# Designing a minibinder for a DNA repair methyltransferase

The target is a methylated-DNA--protein-cysteine methyltransferase from Pseudomonadota, a type of enzyme that removes alkyl groups from damaged DNA. Its site combines loops, helices and a C-terminal stretch, and is rich in basic and aromatic side chains.

Target sequence: MSPVYYCYEDSPVGRLLMLCEAEKLTHLDFVVTQVAPRPDWILDENRPLFLQVKQALRDYFAGKRVCFDAIPFAPKGTAFQQRVWSALQQLAYGESTTYGELAQQIGQPKAVRAVGGAVGRNPISILIPCHRVLGKQRELTGFGGGLPIKRHLLQLEQIDYVDHGVEFVKPKHLKKYQQK

The starting binder has 94 residues: GEPYTSEEFEELLRLKNELMIEYEELAILADQVPDTEEAEELLELYKEFAFLVDMIRYPQVDIDRENLKELMKDIKKLIKKIKKMKKKLKKELQ

A model of the two together, with the target as the first chain:
């Protein structure tokens, strides 16, 4: 079993946790709550892969048109998710797509709901650009890291979108779980 | 509350993975049944799925043991609802 290395990177949209295994990035996502890393993980802020990712993120948030192609990814997911995430990686900085177009791109034009689910479960935020996926009428929609972060990323890249200002409402029976 | 163990969290992760697979299968099936009368329930199942999965962020969840047990119960209930809806939609395709 390959060891899991981790570190954190602060950003204008929140603190990011990154993980790697076997010199490939497996996870990059926002820390929504204060949660301790697993005991078997190894903190290593100076791994070459992490330094590469940190620099790319700092350049990206500074407004530079960064290409992430040199960063090796190994996201974990189903075969269907892997196809969707691979298609997302083909979107260049400032480009966008819709869920329907993405479904067509992967050769499954009828699988729009399933594509939406896969887009929302992207384990490598920003670098796999799920924020660049819009609704059929180019409306801001989705979840994952939340619409405020998605708005920020789209605005940073100057991607046009339609904003209806409607947030996804949490189901009543799930409000019992705390969120800070 | 009392903290949960690593074994309990790993079981939660196994349930999350099962839920993700079950929902993916439901979504693919639902995309094959346009204009289904189940559209509102499908949306509600999606909302439950999204909130539950998004709450379980690796490496851990920030809840105590009692709330982790309740979360696992909610995941199991949602898996059952998804399986039931898959059966309904398969009949609509026949």
């Amino acid at each position: 079993m390959s060891p899991v290395y981790y570190c954190y990177e602060d950003s204008p949209v929140g603190r990011l946790l990154m993980l790697c295994e076997a010199e490939k990035l497996t996870h990059l996502d926002f820390v929504v709550t204060q949660v301790a890393p697993r005991p078997d993980w190894i903190l290593d802020e100076n791994r070459p892969l992490f330094l590469q990712v940190k620099q790319a993120l700092r350049d990206y948030f500074a407004g530079k048109r960064v290409c992430f192609d040199a960063i090796p990814f190994a996201p974990k997911g189903t075969a269907f998710q892997q196809r969707v995430w691979s298609a997302l990686q083909q979107l260049a900085y400032g480009e966008s797509t819709t869920y329907g177009e993405l479904a067509q791109q992967i050769g499954q034009p009828k699988a729009v709901r399933a594509v939406g689910g896969a887009v929302g479960r992207n384990p490598i935020s920003i670098l796999i650009p799920c924020h660049r996926v819009l609704g059929k009428q180019r409306e801001l929609t989705g979840f994952g890291g939340g619409l405020p972060i998605k708005r920020h990323l789209l605005q940073l890249e100057q991607i046009d979108y339609v904003d209806h200002g409607v947030e996804f409402v949490k189901p009543k029976h799930l409000k019992k779980y705390q969120q800070k | 509350g009392e903290p949960y163990t690593s074994e309990e969290f790993e079981e939660l992760l196994r349930l999350k993975n099962e839920l993700m697979i079950e929902y993916e299968e439901l979504a693919i099936l639902a995309d094959q049944v346009p204009d289904t009368e189940e559209a509102e329930e499908l949306l509600e199942l999606y909302k439950e799925f999204a909130f539950l999965v998004d709450m379980i962020r690796y490496p851990q969840v920030d809840i105590d043991r009692e709330n982790l047990k309740e979360l696992m119960k909610d995941i199991k209930k949602l898996i059952k609802k998804i399986k039931k809806m898959k059966k309904k939609l398969k009949k609509e395709l026949q």

Every structure and binding effect here is computed, not measured. Each candidate alters the incumbent, the best design so far, and all changes are to binder residues.

## The central helices and the loop after helix 2

Binder E24 hydrogen-bonds to target T78 and rests against F80, while A50 and V53 lie by target R121. Which binds more tightly, E24Y+A50W+V53D or the incumbent?

Prediction: The incumbent, by far. The candidate finds no reliable binding mode. The added rings may crowd the interface, but no single change can be blamed.

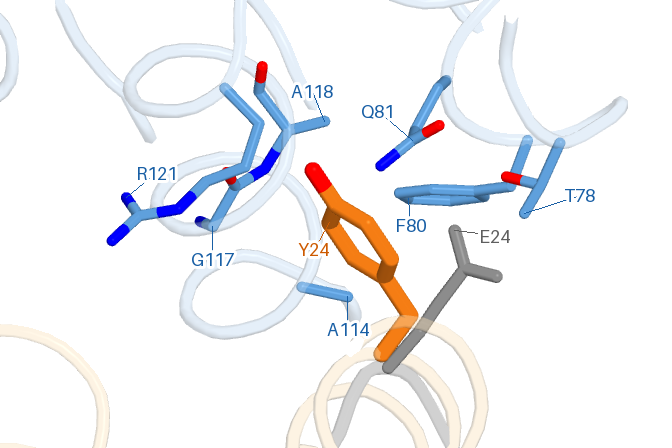
E24Y overlaid on the incumbent's pose near T78, F80 and Q81, with the old side chain gray, the new one orange and target residues blue. Here and below, any dashes link polar atoms that lie close in one sampled model; some don't hold up in repeat predictions, and the text doesn't count them.

Binder Y46 lies against target F143 and F168, and P59 against target R38 and W41. What is the net effect of Y46K+P59S?

Prediction: A large loss, with no dependable placement. Both changes give up rings that meet aromatic side chains, so weaker packing is plausible.

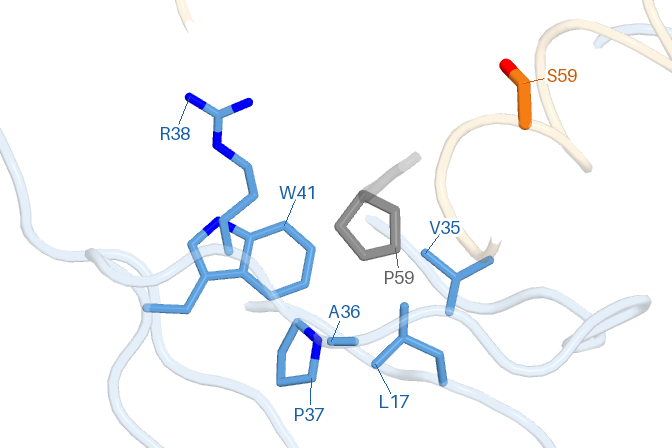
P59S overlaid on the incumbent's pose near target R38 and W41.

Binder K47 touches target F168 and P171, V53 touches target R121, and D62 touches target V35. Does K47I+V53W+D62L disrupt association?

Prediction: Yes, severely. No convincing complex forms, so extra hydrophobic bulk apparently does not suffice here.

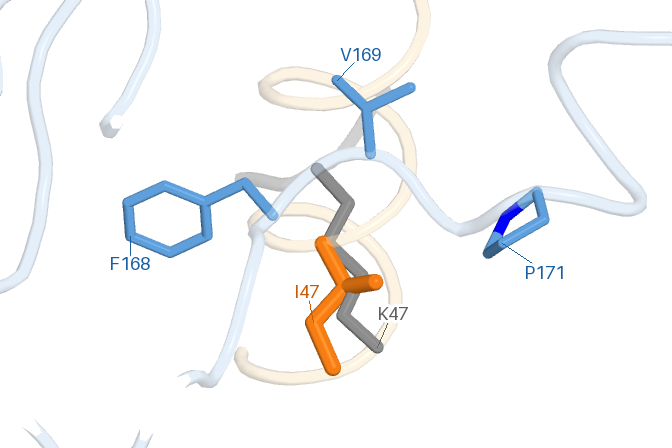
K47I beside target F168, V169 and P171.

What is the expected effect of P59Y alone, replacing the proline against target R38 and W41?

Prediction: Much weaker binding, without a settled pose. Since serine also features in a large loss, proline's compact, rigid ring probably helps shape this loop.

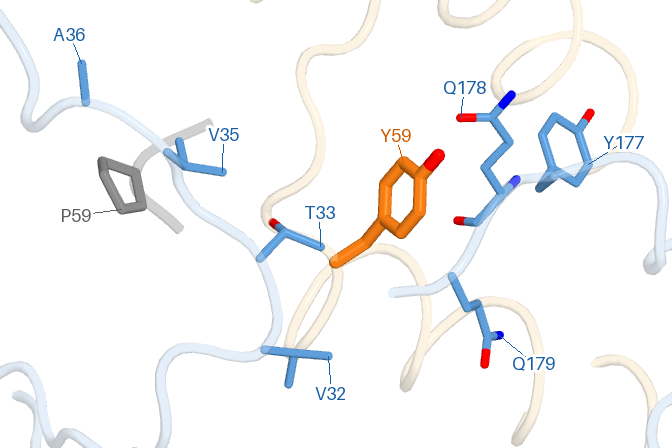
P59Y overlaid on the incumbent's pose near target T33, V35 and Y177.

## Helix 1 and the contacts around target Y177

Binder F9 grazes target R38, and D64 has no lasting partner. What follows from F9Y+D64T?

Prediction: Improvement. Y9 settles against target R38, while T64 stays unengaged. Binder P59 gains a backbone hydrogen bond to target T33 and leaves W41. Either change could be responsible, and both carry forward.

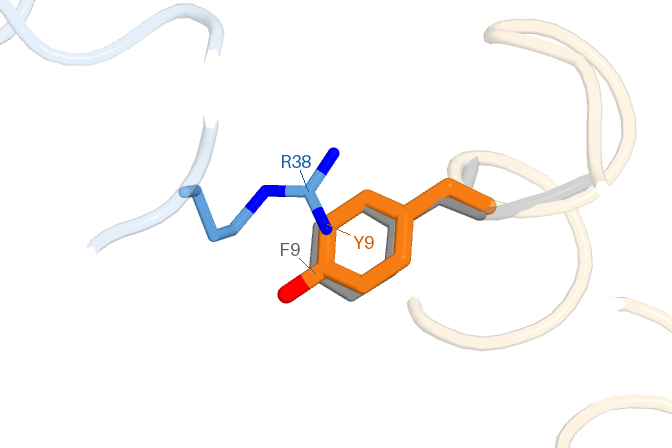
F9Y beside target R38, with the old binder overlaid on the new pose.

Binder Y9 meets target R38, I21 skims target T78, and F51 contacts target K170, L174 and Y177. Would Y9L+I21V+F51Q disrupt binding?

Prediction: Yes, greatly. L9 and V21 contact the same partners, but Q51 keeps only L174. The binder shifts, and its A30 leaves target R113. Glutamine may be a poor substitute for a ring on this largely nonpolar patch.

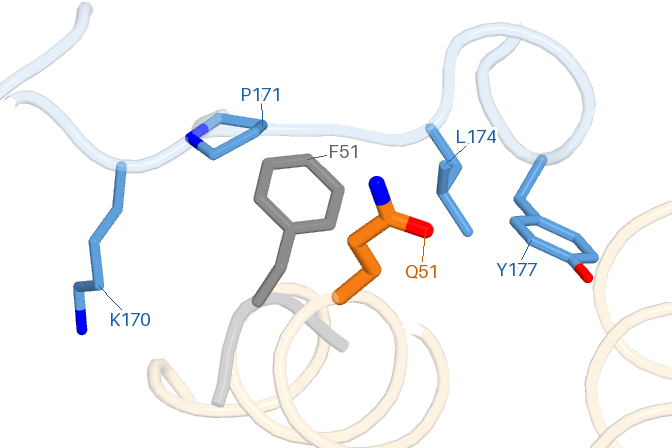
F51Q near target K170, P171, L174 and Y177.

Binder D74 forms a salt bridge with target K176 and a hydrogen bond with Y177. Which binds more tightly, D74R or the incumbent?

Prediction: The incumbent. R74 holds neither partner, and the binder moves, losing other bonds to target R38 and R113. A positive charge likely suits the neighboring lysine poorly.

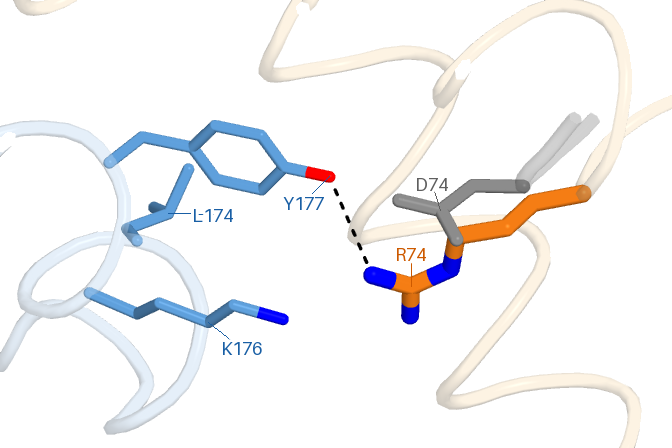
D74R near target L174, K176 and Y177.

Binder L42 has no regular partner, F51 contacts target K170, L174 and Y177, and D54 pairs with target R121. What is the net effect of L42Y+F51I+D54W?

Prediction: A large loss, with no trustworthy pose. Removing the salt bridge or the ring at 51 could explain it, as could the added bulk.

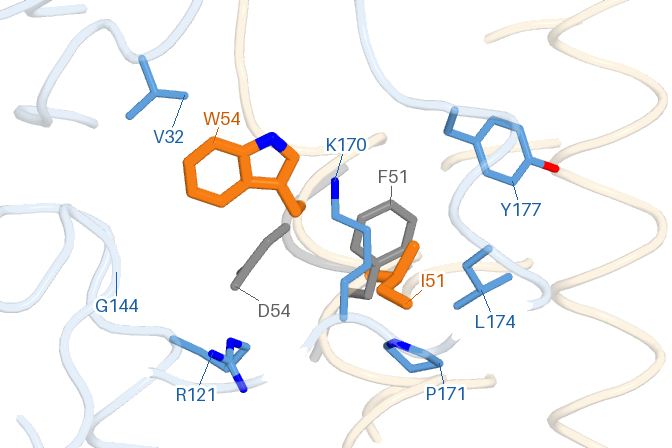
D54W and F51I overlaid on the incumbent's pose near target R121, P171 and L174.

Binder M20 only brushes target Q81. Does M20S disrupt association?

Prediction: No, it promotes association and carries forward. S20 lightly touches target T78 and Q81. Binder I21 now rests on T78, although D31 leaves target V112. A smaller side chain may let helix 1 seat better.

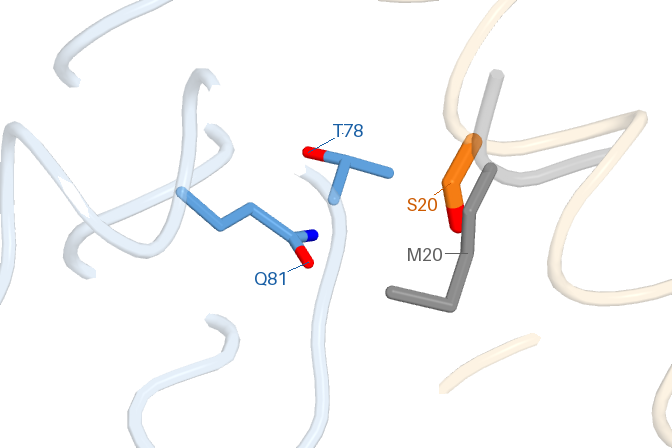
M20S beside target T78 and Q81.

## The end of helix 2 and the outer contacts

Binder M55 leans on target Y177, and V61 grazes target Y177, Q178 and Q179. What is the expected effect of M55N+V61G?

Prediction: Diminished binding. N55 and G61 make only glancing contact, and binder E48 and E70 lose packing against target P171 and K176, respectively. Less nonpolar surface or a looser loop could be responsible.

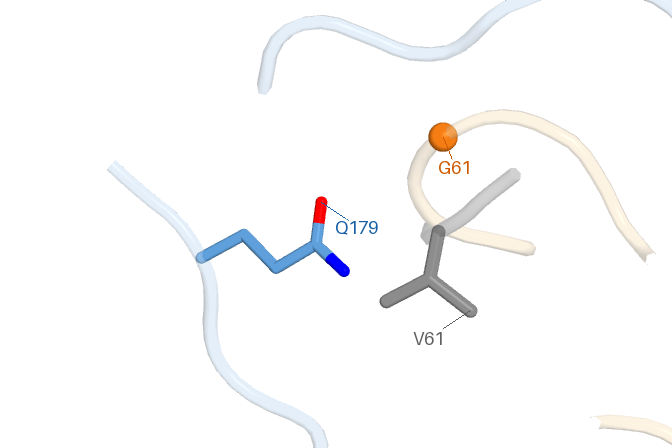
V61G near target Q179, with the old binder overlaid on the new pose.

Binder Y9 rests on target R38, and K47 on target F168 and P171. What is the binding consequence of Y9L+K47H?

Prediction: None. The incumbent stays. H47 keeps both partners, L9 scarcely reaches target R38, and binder R57 gains a hydrogen bond to the target's R121 backbone. This suggests that Y9L was not the main problem in Y9L+I21V+F51Q.

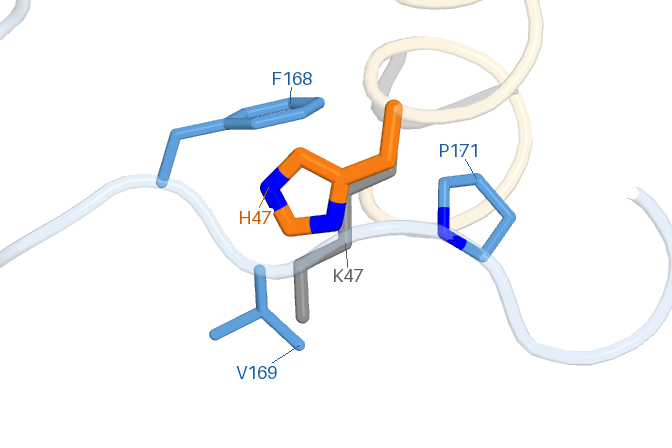
K47H beside target F168, V169 and P171.

Binder I21 contacts target T78, M55 contacts target Y177, and D62 now lacks a steady partner. Would I21E+M55N+D62N disrupt binding?

Prediction: No, it enhances binding, and all three carry forward. E21 stays on T78, N55 lets go, and N62 forms a backbone-to-backbone hydrogen bond with target Q179. The binder shifts: its Y23 reaches target G117, its I28 reaches target A111, and its E40 forms a salt bridge with target R113. Binder Y9 and A30 lose their contacts. The new seating may explain the gain, though no change earns individual credit.

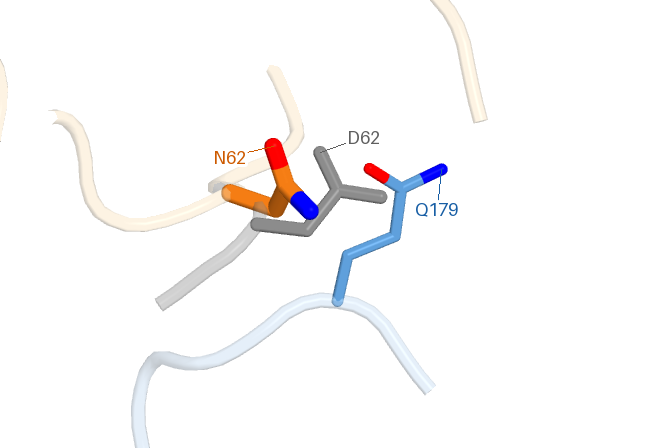
D62N beside target Q179.

Binder Y4 hydrogen-bonds to and lies against target R38, while Y58 nestles against target L17, H27 and W41. Which binds more tightly, Y4K+Y58M or the incumbent?

Prediction: The incumbent. K4 disengages and M58 loses H27, although binder R57 and N67 pick up contacts. Lysine may be repelled by the arginine, and methionine may cover the aromatic patch less well.

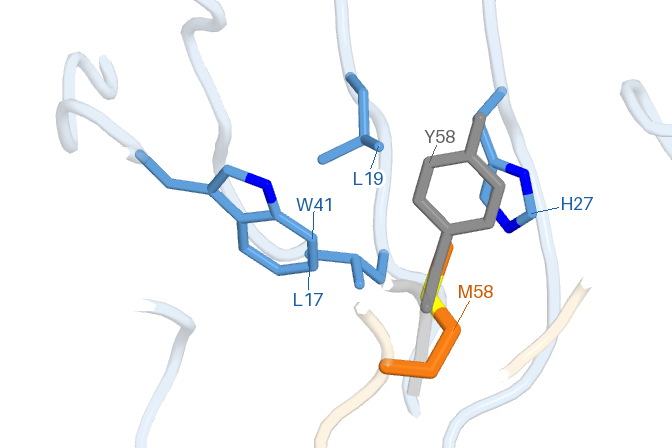
Y58M near target L17, L19, H27 and W41.

## The target's T78 patch and the binder's loop

Binder N17 hydrogen-bonds to the backbone of target T78, and E24 bonds to T78 while touching F80. What is the net effect of N17H+E24R?

Prediction: A large loss, with no credible docking. Both polar links to T78 are altered, and arginine brings positive charge toward an already basic site.

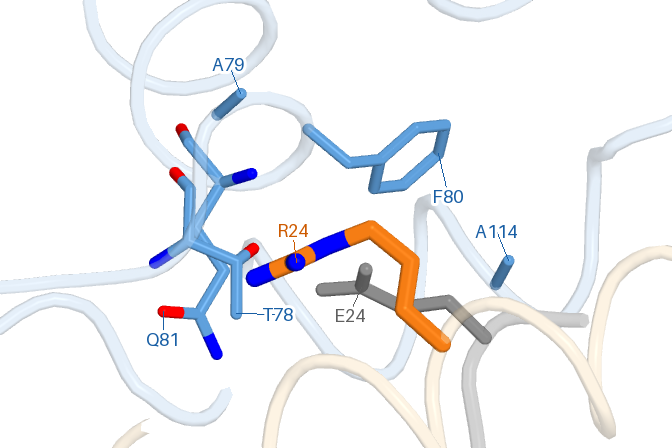
E24R overlaid on the incumbent's pose near target T78, F80 and Q81.

Binder V61 now sits against target Q178. Does V61G alone disrupt association?

Prediction: Yes, strongly. G61 merely brushes target V35. The binder shifts, regaining some earlier contacts but losing those of its Y23 with target G117 and its E40 with target R113. Valine probably supplies both packing and loop stiffness, which also points to glycine as the liability in M55N+V61G.

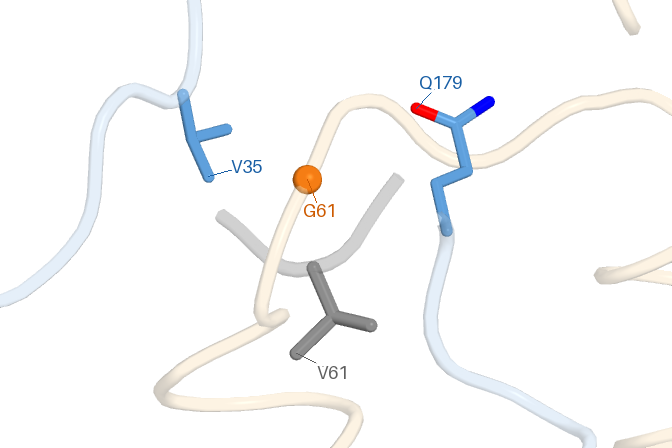
V61G near target V35 and Q179, with the old binder overlaid on the new pose.

Binder E24 engages target T78 and F80, F49 touches target Y177, and T64 touches target Q179. What is the expected effect of E24V+F49Y+T64M?

Prediction: Greatly diminished binding, with no reliable pose. Valine cannot make glutamate's side-chain hydrogen bond. Every replacement of E24 accompanies a large loss, though always alongside other changes.

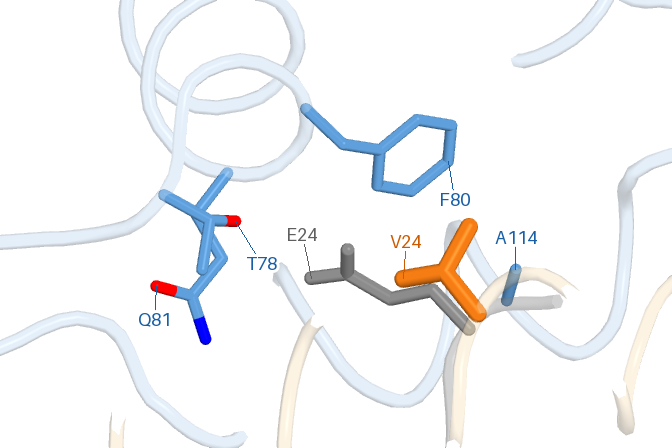
E24V near target T78, F80, Q81 and A114.

Binder Q60 rests on target V35. What follows from Q60F?

Prediction: Decline. F60 still meets V35, but the binder shifts. Despite new packing elsewhere, its D31 and E40 both lose their salt bridges to target R113. The ring may force a seating that sacrifices these distant charge pairs.

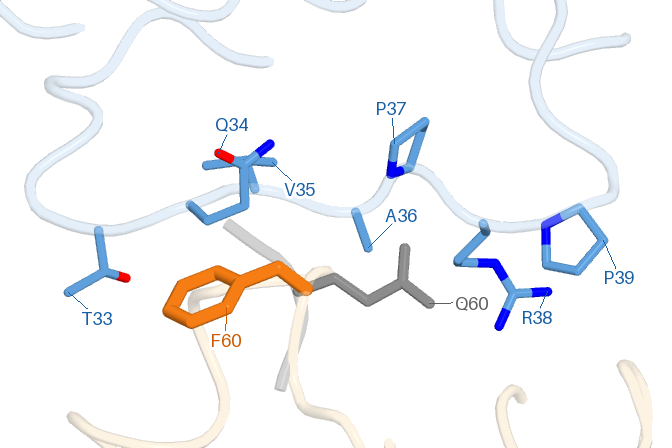
Q60F near target Q34, V35 and R38.

## The whole interface

The best design carries F9Y+M20S+I21E+M55N+D62N+D64T. It is predicted to bind far better than the start, with a confidently modelled interface.

Final sequence: GEPYTSEEYEELLRLKNELSEEYEELAILADQVPDTEEAEELLELYKEFAFLVDNIRYPQVNITRENLKELMKDIKKLIKKIKKMKKKLKKELQ

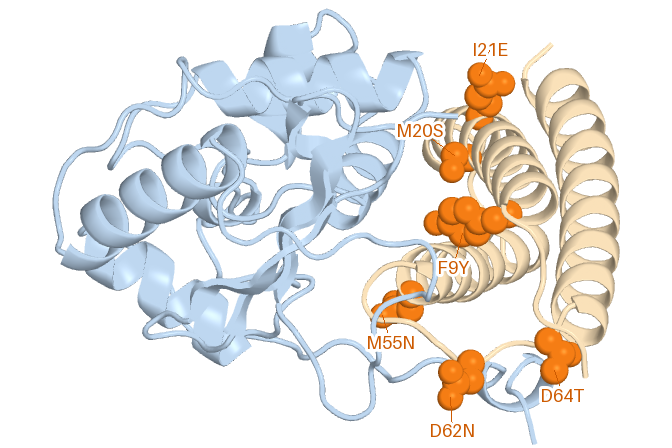
The final complex, with the target pale blue, the binder pale orange and side chains that differ from the start as orange spheres.

The predictions favor acidic side chains facing the target's basic ones: binder D31 and E40 at target R113, D54 at target R121, and D74 at target K176. Of these, only D74 is tested alone. Around target T78, they favor binder N17 and E24 as hydrogen-bond partners, with a small serine at 20.

They also favor keeping the binder's rings: Y4 at target R38, Y58 at target L17, H27 and W41, and F49 and F51 along the target's P171 to Y177 stretch. Much of this evidence comes from combined changes. The binder's loop fares best with proline at 59, glutamine at 60 and valine at 61, while N62 bonds to target Q179 through its backbone.

The predictions argue against positive charge facing target K176, glycine at binder position 61, and aromatic bulk at 59 or 60. Even a change that keeps its local contact can move the binder and cost it salt bridges elsewhere.